The starting design is a 118-residue nanobody (VHH) modelled against one face of the quinol monooxygenase YgiN from Eubacteriales, where it lies mainly along a helix.

Target sequence: MFIVLVRYKCKQGLRENYLKAIKDNKIDEMSRSEEGCIRYEYSFGMEEDELILTEIWRDGEAIDYHKNSEHFARLGELKLQYVESTEFEKYSAEQI

Starting nanobody sequence: QVQLVESGGGLVQAGGSLRLSCAASGSIYGIQALGWYRQAPGKERELVAAIPAYGVSTYYADSVKGRFTISRDNAKNTVYLQMNSLKPEDTAVYYCAALSWTSGYRYWGQGTQVTVSS

The two are predicted to dock like this:
């Protein structure tokens, strides 16, 4: 399985607006409902305007399906509105 | 690496129209969304329109709704901004941007000047 850690640096004061837009567009709901999605979870970072997304995917096909979805493309449009920068890390992993 | 080349800017009278083009090349398969930004003298760059890589959902800033239309020609890897009913306050340098999901970076074109005279 794969773990993807995403750190969004939101535009100043817009972190909660970004998360609300994600929820209003059901992007989190649709992502979590994908067959290959094990986890899709948001948390606030310790830095101001930092939003963290934790993703766990069954395999590479699950990630490919996700990145080709309409809700993933719609998330890109929201990033243009709300996000200053994005960093991410991807790991191959096993649960122990 | 994504390269973006804007064209279609110029001088136009108030009430007129312009069509901006943004041709994308390079690593285009990693593009998640594209958008048009503008920057007027002494102001910060603002997003005026955006289009996701897939689907039909679009975004418009309130100041341009009903006047501007963003569209995409996937065969040409080109994004357009049709600007109608132009006002002097639309005067700005217009920038195309592409968001990469593979790098998380936003790639920018060099910009094209739009000047709307009264």

Residues are numbered sequentially along each chain, not by an antibody scheme. All structures and effects on binding described here are computed predictions, not laboratory measurements.

In CDR1, Gln32 hydrogen-bonds to target Lys79 and the backbone of Phe72, and Ala33 rests on target Gly76. In CDR2, Pro52 and Tyr54 cover target Ala73, Tyr54 also reaches Asn68, and Tyr59 lies over Glu77 and Gln81. Framework residues Tyr37 and Leu47 meet target Leu80. In CDR3, Leu99 sits against target Gly76 and Lys79, Trp101 lies against Lys67 and Phe72, and Arg106 hydrogen-bonds to the backbone of Lys79 and Val83. Each round substitutes nanobody residues in the running best, initially this design, and is compared with it.

Round 1 introduces Gln32Tyr/Thr102Ala, and the variant is predicted to bind far more weakly. It has no reliable pose, so its contacts cannot be read. Thr102 only grazes target Phe88, whereas Gln32 both bonds to the helix and fits against target Phe72, Gly76 and Lys79. Replacing its slender amide with a bulky ring is the likelier cause, though the substitutions are not tested separately.

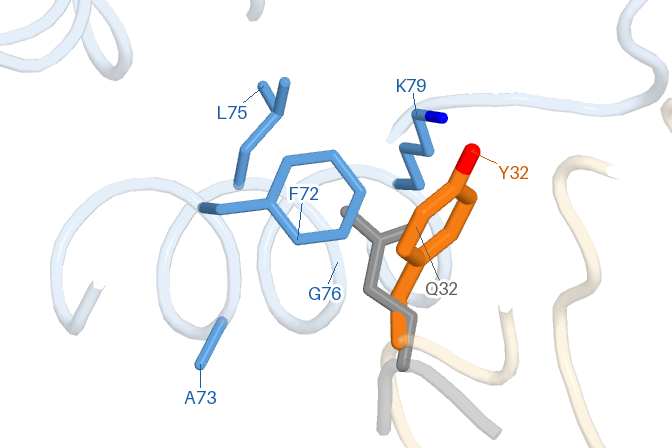
Gln32Tyr near target Phe72, Gly76 and Lys79, with the old side chain in gray, the new one in orange and target residues in blue. Here and below, any dashes link polar atoms that lie close in one sampled model; the text follows the consensus of the predictions, so the two can differ.

Gly30Ser/Trp101Ser, in round 2, is predicted to be beneficial. Position 30 in CDR1 makes no stable target contact with either residue. Ser101 keeps the tryptophan's contact with target Phe72 but gives up Lys67, while Pro52 gains contact with target Glu77. Removing the large indole may let the nanobody settle better along the helix, although neither change can be credited alone. This variant becomes the running best.

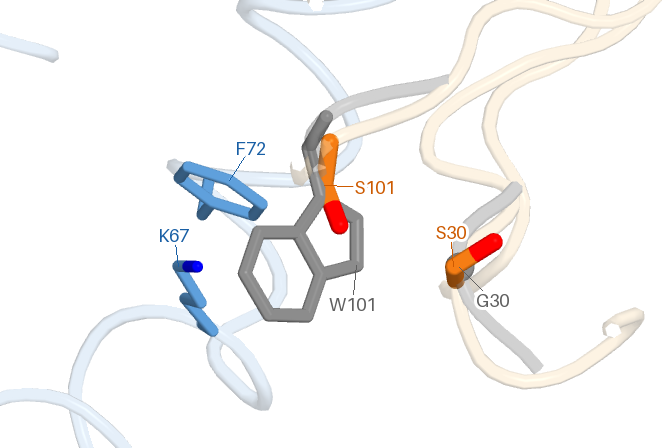
Trp101Ser and Gly30Ser, shown with target Lys67 and Phe72.

Round 3 tests Gly55Glu/Ser57Thr in CDR2, which is predicted to diminish binding sharply. Ser57 hydrogen-bonds to target Arg74 and lies against it, but threonine barely reaches that residue despite keeping a hydroxyl. Gly55 skims target Glu70, while glutamate finds no steady partner and may be repelled by the like charge. A new hydrogen bond from Tyr54 to target Asn68 does not compensate, and the pair is discarded.

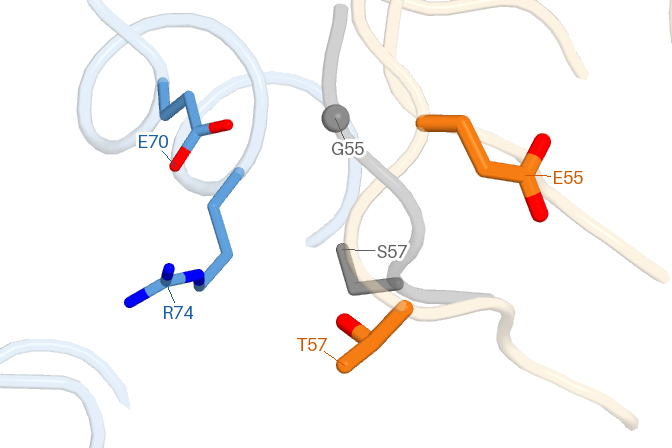
Ser57Thr and Gly55Glu beside target Glu70 and Arg74.

In round 4, Leu99His is inferior by the score. Leucine lies against both target Gly76 and Lys79, whereas histidine retains only Lys79. Glycine leaves an exposed patch of helix, which a branched aliphatic side chain probably covers better than a flat, polar ring. Leu99 stays.

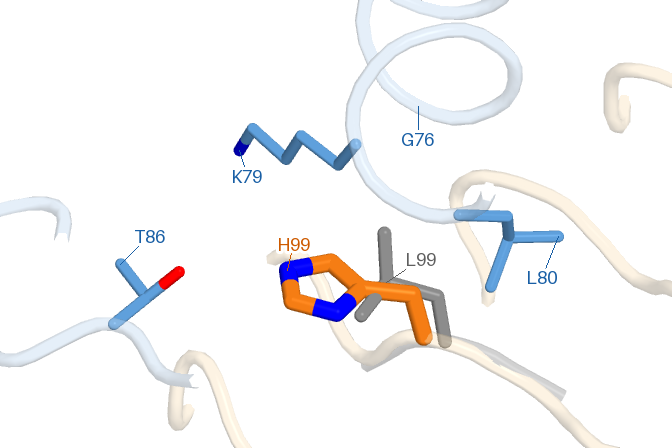
Leu99His with target Gly76, Lys79, Leu80 and Thr86.

The CDR1 pair Gln32Pro/Gly35Tyr, in round 5, is predicted to be strongly deleterious. The model cannot place this variant with confidence. Proline lacks the amide with which Gln32 bonds to target Phe72 and Lys79, and it constrains the loop backbone. Tyrosine also adds considerable bulk where Gly35 just brushes target Leu80, so either change could be responsible.

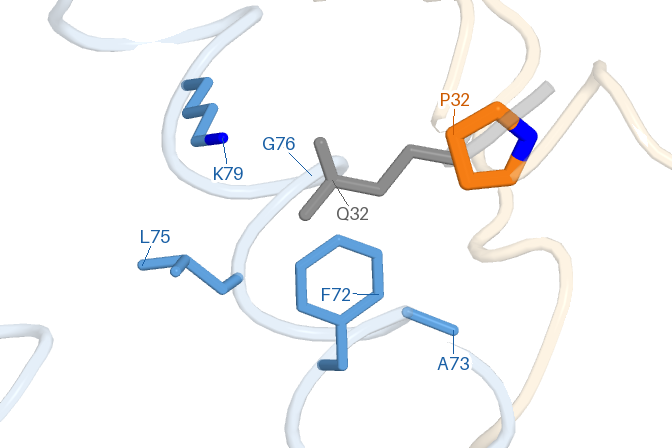
Gln32Pro overlaid on the earlier design's pose, near target Phe72, Gly76 and Lys79.

Round 6 combines Leu99Phe/Ser101Gly in CDR3 and is predicted to bind much more weakly. Phe99 touches target Lys79 and Leu80 but, like histidine, loses Gly76. Gly101 gives up target Phe72 and only grazes Lys67 and Phe88. Elsewhere, Tyr59 loses its contact with target Glu77, and Arg106 comes close to the like charge of target Lys11. Poorer coverage of the helix may explain the decline, and neither change is kept.

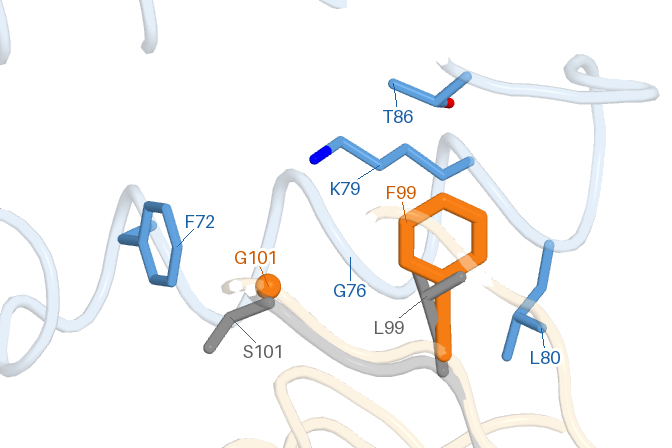
Leu99Phe and Ser101Gly among target Phe72, Gly76, Lys79 and Leu80.

Ser57Leu alone, in round 7, is predicted to diminish binding. Leucine still lies against target Arg74 but cannot reproduce serine's hydrogen bond. Tyr54 gains contact with target Asn68 and the Tyr59 backbone bonds to target Glu77, while Pro52 loses Glu77. Together with round 3, this suggests that the charged surface here suits a small, unbranched hydroxyl side chain, and Ser57 is retained.

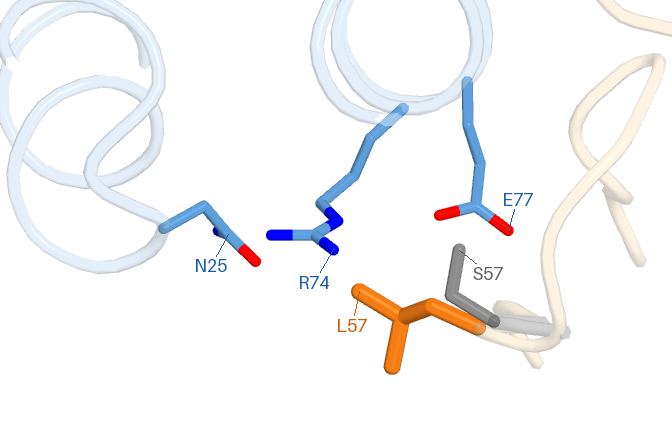
Ser57Leu next to target Arg74 and Glu77.

Round 8 makes the CDR2 substitution Tyr59Ser, which is predicted to be neutral. The ring's contacts with target Glu77 and Gln81 give way to hydrogen bonds to Glu77 from both the serine side chain and its backbone. Ser57 also bonds to that glutamate. The polar gains appear to balance the lost surface contact, and the running best is unchanged.

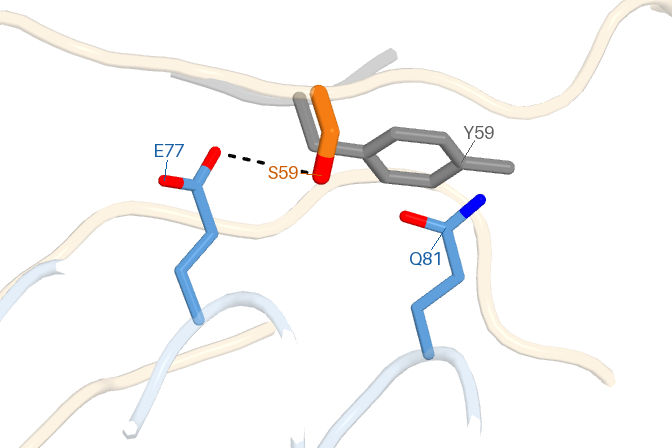
Tyr59Ser with target Glu77 and Gln81.

With Gln32Lys/Thr58Lys in round 9, the design is far inferior by the score. No dependable pose emerges. Lysine at 32 would bring a positive charge to target Lys79 and could not accept a hydrogen bond from it, as glutamine can. Thr58 in CDR2 makes only slight contact with target Glu77, but its replacement may also contribute.

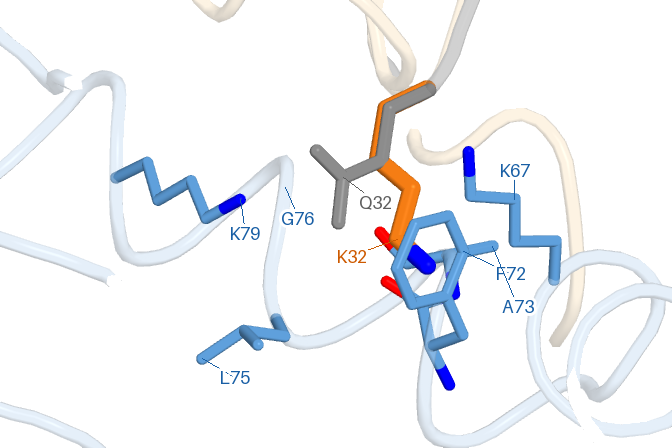
Gln32Lys superimposed on the earlier design's pose, with target Lys67, Phe72 and Lys79.

Round 10 tries Gln32Ile/Pro52Lys, and the variant is predicted to bind far more weakly. Its position on the target is again unresolved. Isoleucine cannot make the side-chain hydrogen bonds of Gln32, and a long, charged lysine replaces the compact proline that fits against target Ala73 and Glu77. Both changes plausibly disturb the fit to the helix, and both are dropped.

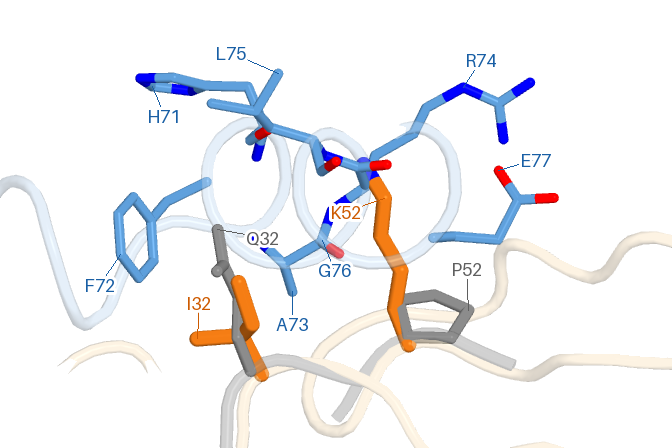
Gln32Ile and Pro52Lys placed on the earlier design's pose, along target Phe72, Ala73, Gly76 and Glu77.

Tyr59Ser/Arg106Trp, in round 11, is predicted to be highly deleterious. Ser59 and Ser57 again bond to target Glu77, Ser59 also bonds to Gln81, and Ala50 gains contact with target Leu80. Trp106 keeps arginine's contact with Leu80 but loses the hydrogen bonds to the backbone of target Lys79 and Val83. Because Tyr59Ser alone is neutral, Arg106Trp is the probable cause. A guanidinium group is well suited to the free carbonyls at the end of a helix, and an indole is a poor substitute.

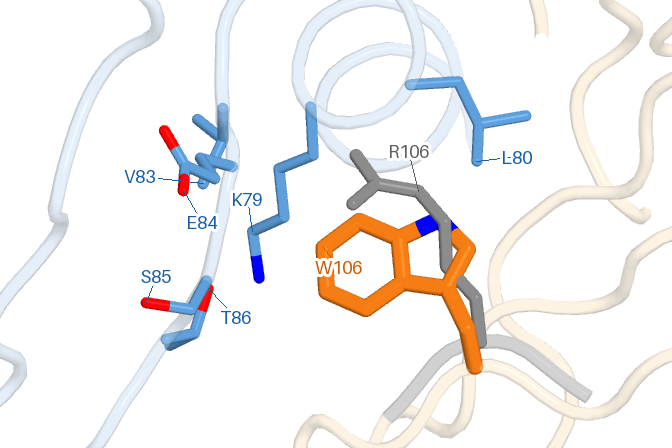
Arg106Trp near target Lys79, Leu80, Val83 and Glu84.

In round 12, Tyr54Asn/Arg106Phe is predicted to diminish binding greatly. Asn54 preserves tyrosine's contact with target Ala73. Phe106, like tryptophan, touches target Leu80 without bonding to the backbone of Lys79 or Val83. The recurrence suggests that hydrophobic contact cannot replace those bonds, although an effect of Asn54 is not excluded. The running best keeps Arg106.

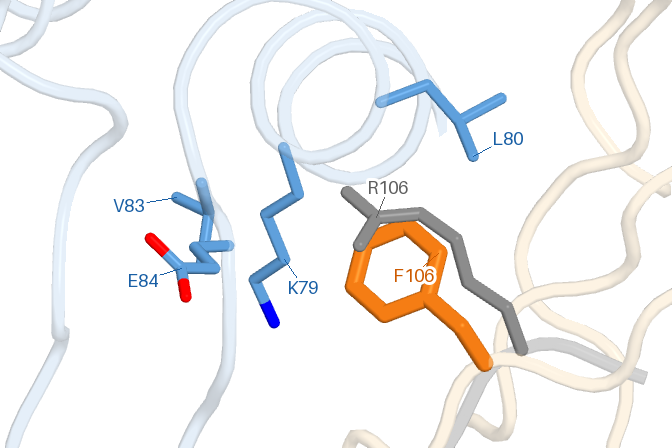
Arg106Phe facing target Lys79, Leu80 and Val83.

Round 13 introduces Tyr54Ile, which is predicted to boost binding. In the running best, tyrosine rests only on target Ala73, whereas isoleucine also reaches Asn68 and Glu70. Ala33 additionally meets target Glu77. The compact, branched side chain seems to nestle against the start of the helix better than the long aromatic one. The substitution is carried forward.

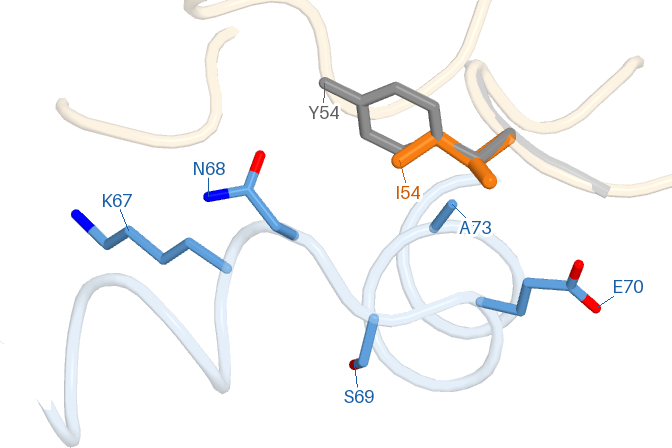
Tyr54Ile with target Asn68, Ser69, Glu70 and Ala73.

The round 14 variant, Tyr59Thr/Ser103Asp, is predicted to bind more tightly. Thr59 gives up target Gln81 but hydrogen-bonds to Glu77 through both side chain and backbone while still lying against it. Ser57 also bonds to Glu77, Tyr37 recovers a bond to the backbone of target Leu80, and Ile54 shifts from target Asn68 to Ser69. Position 103 in CDR3 only skims target Thr86 and Phe88, before and after. Threonine's methyl group may supply the close contact that serine lacks in round 8, but Asp103 could share the credit. Both enter the running best.

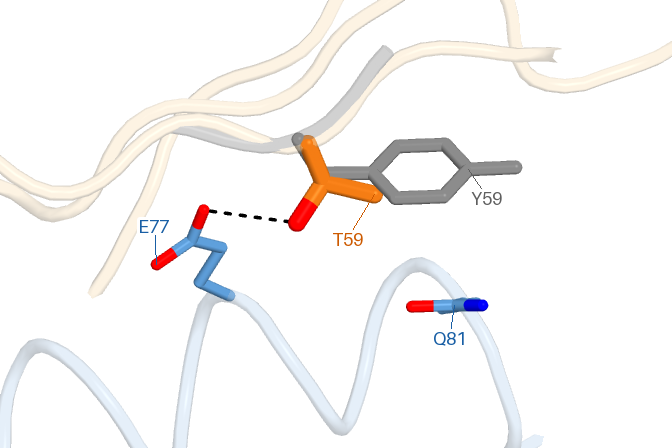
Tyr59Thr beside target Glu77 and Gln81.

Leu34Ile/Gly55Ile, in round 15, is markedly inferior by the score. Position 34 in CDR1 barely reaches target Leu80 in either form. Ile55 makes new contacts with target Glu70, Ala73 and Arg74, but Ile54 trades target Ser69 and Glu70 for Asn68 and Ala73, and Thr59 no longer rests against target Glu77. These contacts do not clearly explain so large a decline. As in round 3, the loop may need glycine's flexibility, though Ile34 could also be at fault. Neither is adopted.

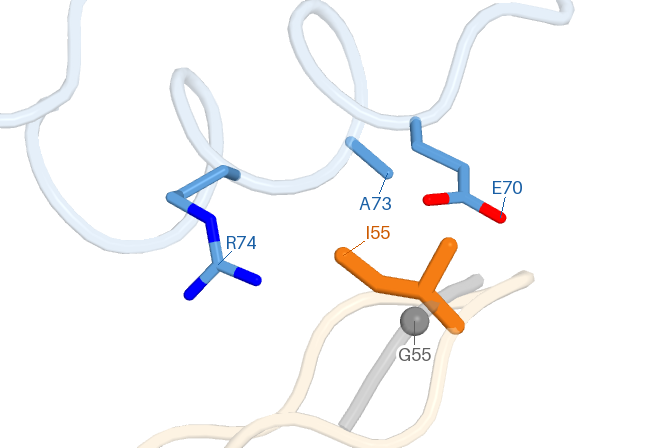
Gly55Ile near target Glu70, Ala73 and Arg74.

Round 16 pairs Gln32Glu/Arg106Ala, a combination predicted to be severely deleterious. It yields no trustworthy pose. Glutamate resembles glutamine in shape and could pair with target Lys79, but it cannot donate a hydrogen bond to the backbone of Phe72. Alanine removes the arginine that by now bonds to the backbone of target Lys79, Val83 and Glu84. The two effects cannot be separated, and the running best stands.

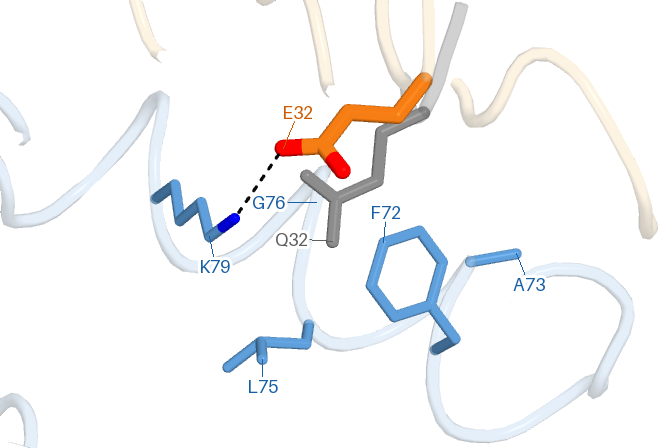
Gln32Glu with target Phe72, Gly76 and Lys79.

The best design overall is that of round 14, carrying Gly30Ser/Tyr54Ile/Tyr59Thr/Trp101Ser/Ser103Asp. It has a confidently modelled interface and is predicted to bind far more tightly than the starting nanobody.

Final nanobody sequence: QVQLVESGGGLVQAGGSLRLSCAASGSIYSIQALGWYRQAPGKERELVAAIPAIGVSTTYADSVKGRFTISRDNAKNTVYLQMNSLKPEDTAVYYCAALSSTDGYRYWGQGTQVTVSS

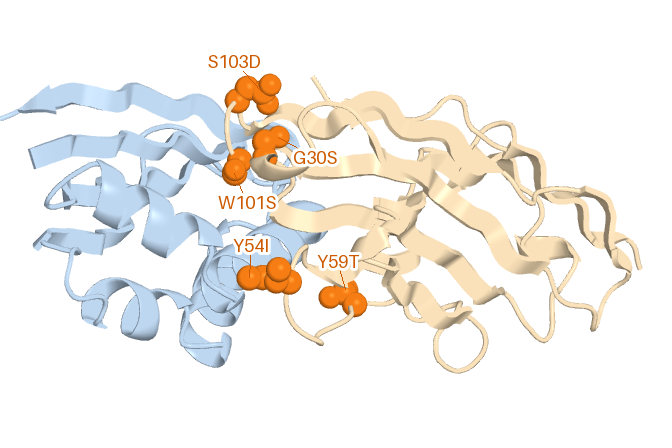
The whole final complex, with the target in pale blue, the nanobody in pale orange and side chains that differ from the start as orange spheres.

On this target, the predictions favor a binder that follows the helix from Glu70 to Gln81 with compact side chains and well-placed hydrogen bonds. Gln32 and Arg106 appear to be the anchors, with an amide bridging target Phe72 and Lys79 and a guanidinium engaging the backbone at the helix end. Every variant replacing either is predicted to be much weaker, although each also carries a second substitution.

Around these anchors, the models prefer small hydroxyl residues, Ser57 and Thr59, facing target Glu77, and branched aliphatic residues, Ile54 at the start of the helix and Leu99 over target Gly76. The favored design also keeps Pro52 on target Ala73, Ser101 on Phe72, and Tyr37, Leu47 and Ala50 around Leu80. The predictions argue against rings at binder positions 99 and 106, leucine at 57 and, less certainly, any side chain at 55. Added bulk is a poor trade wherever it costs a hydrogen bond to the target.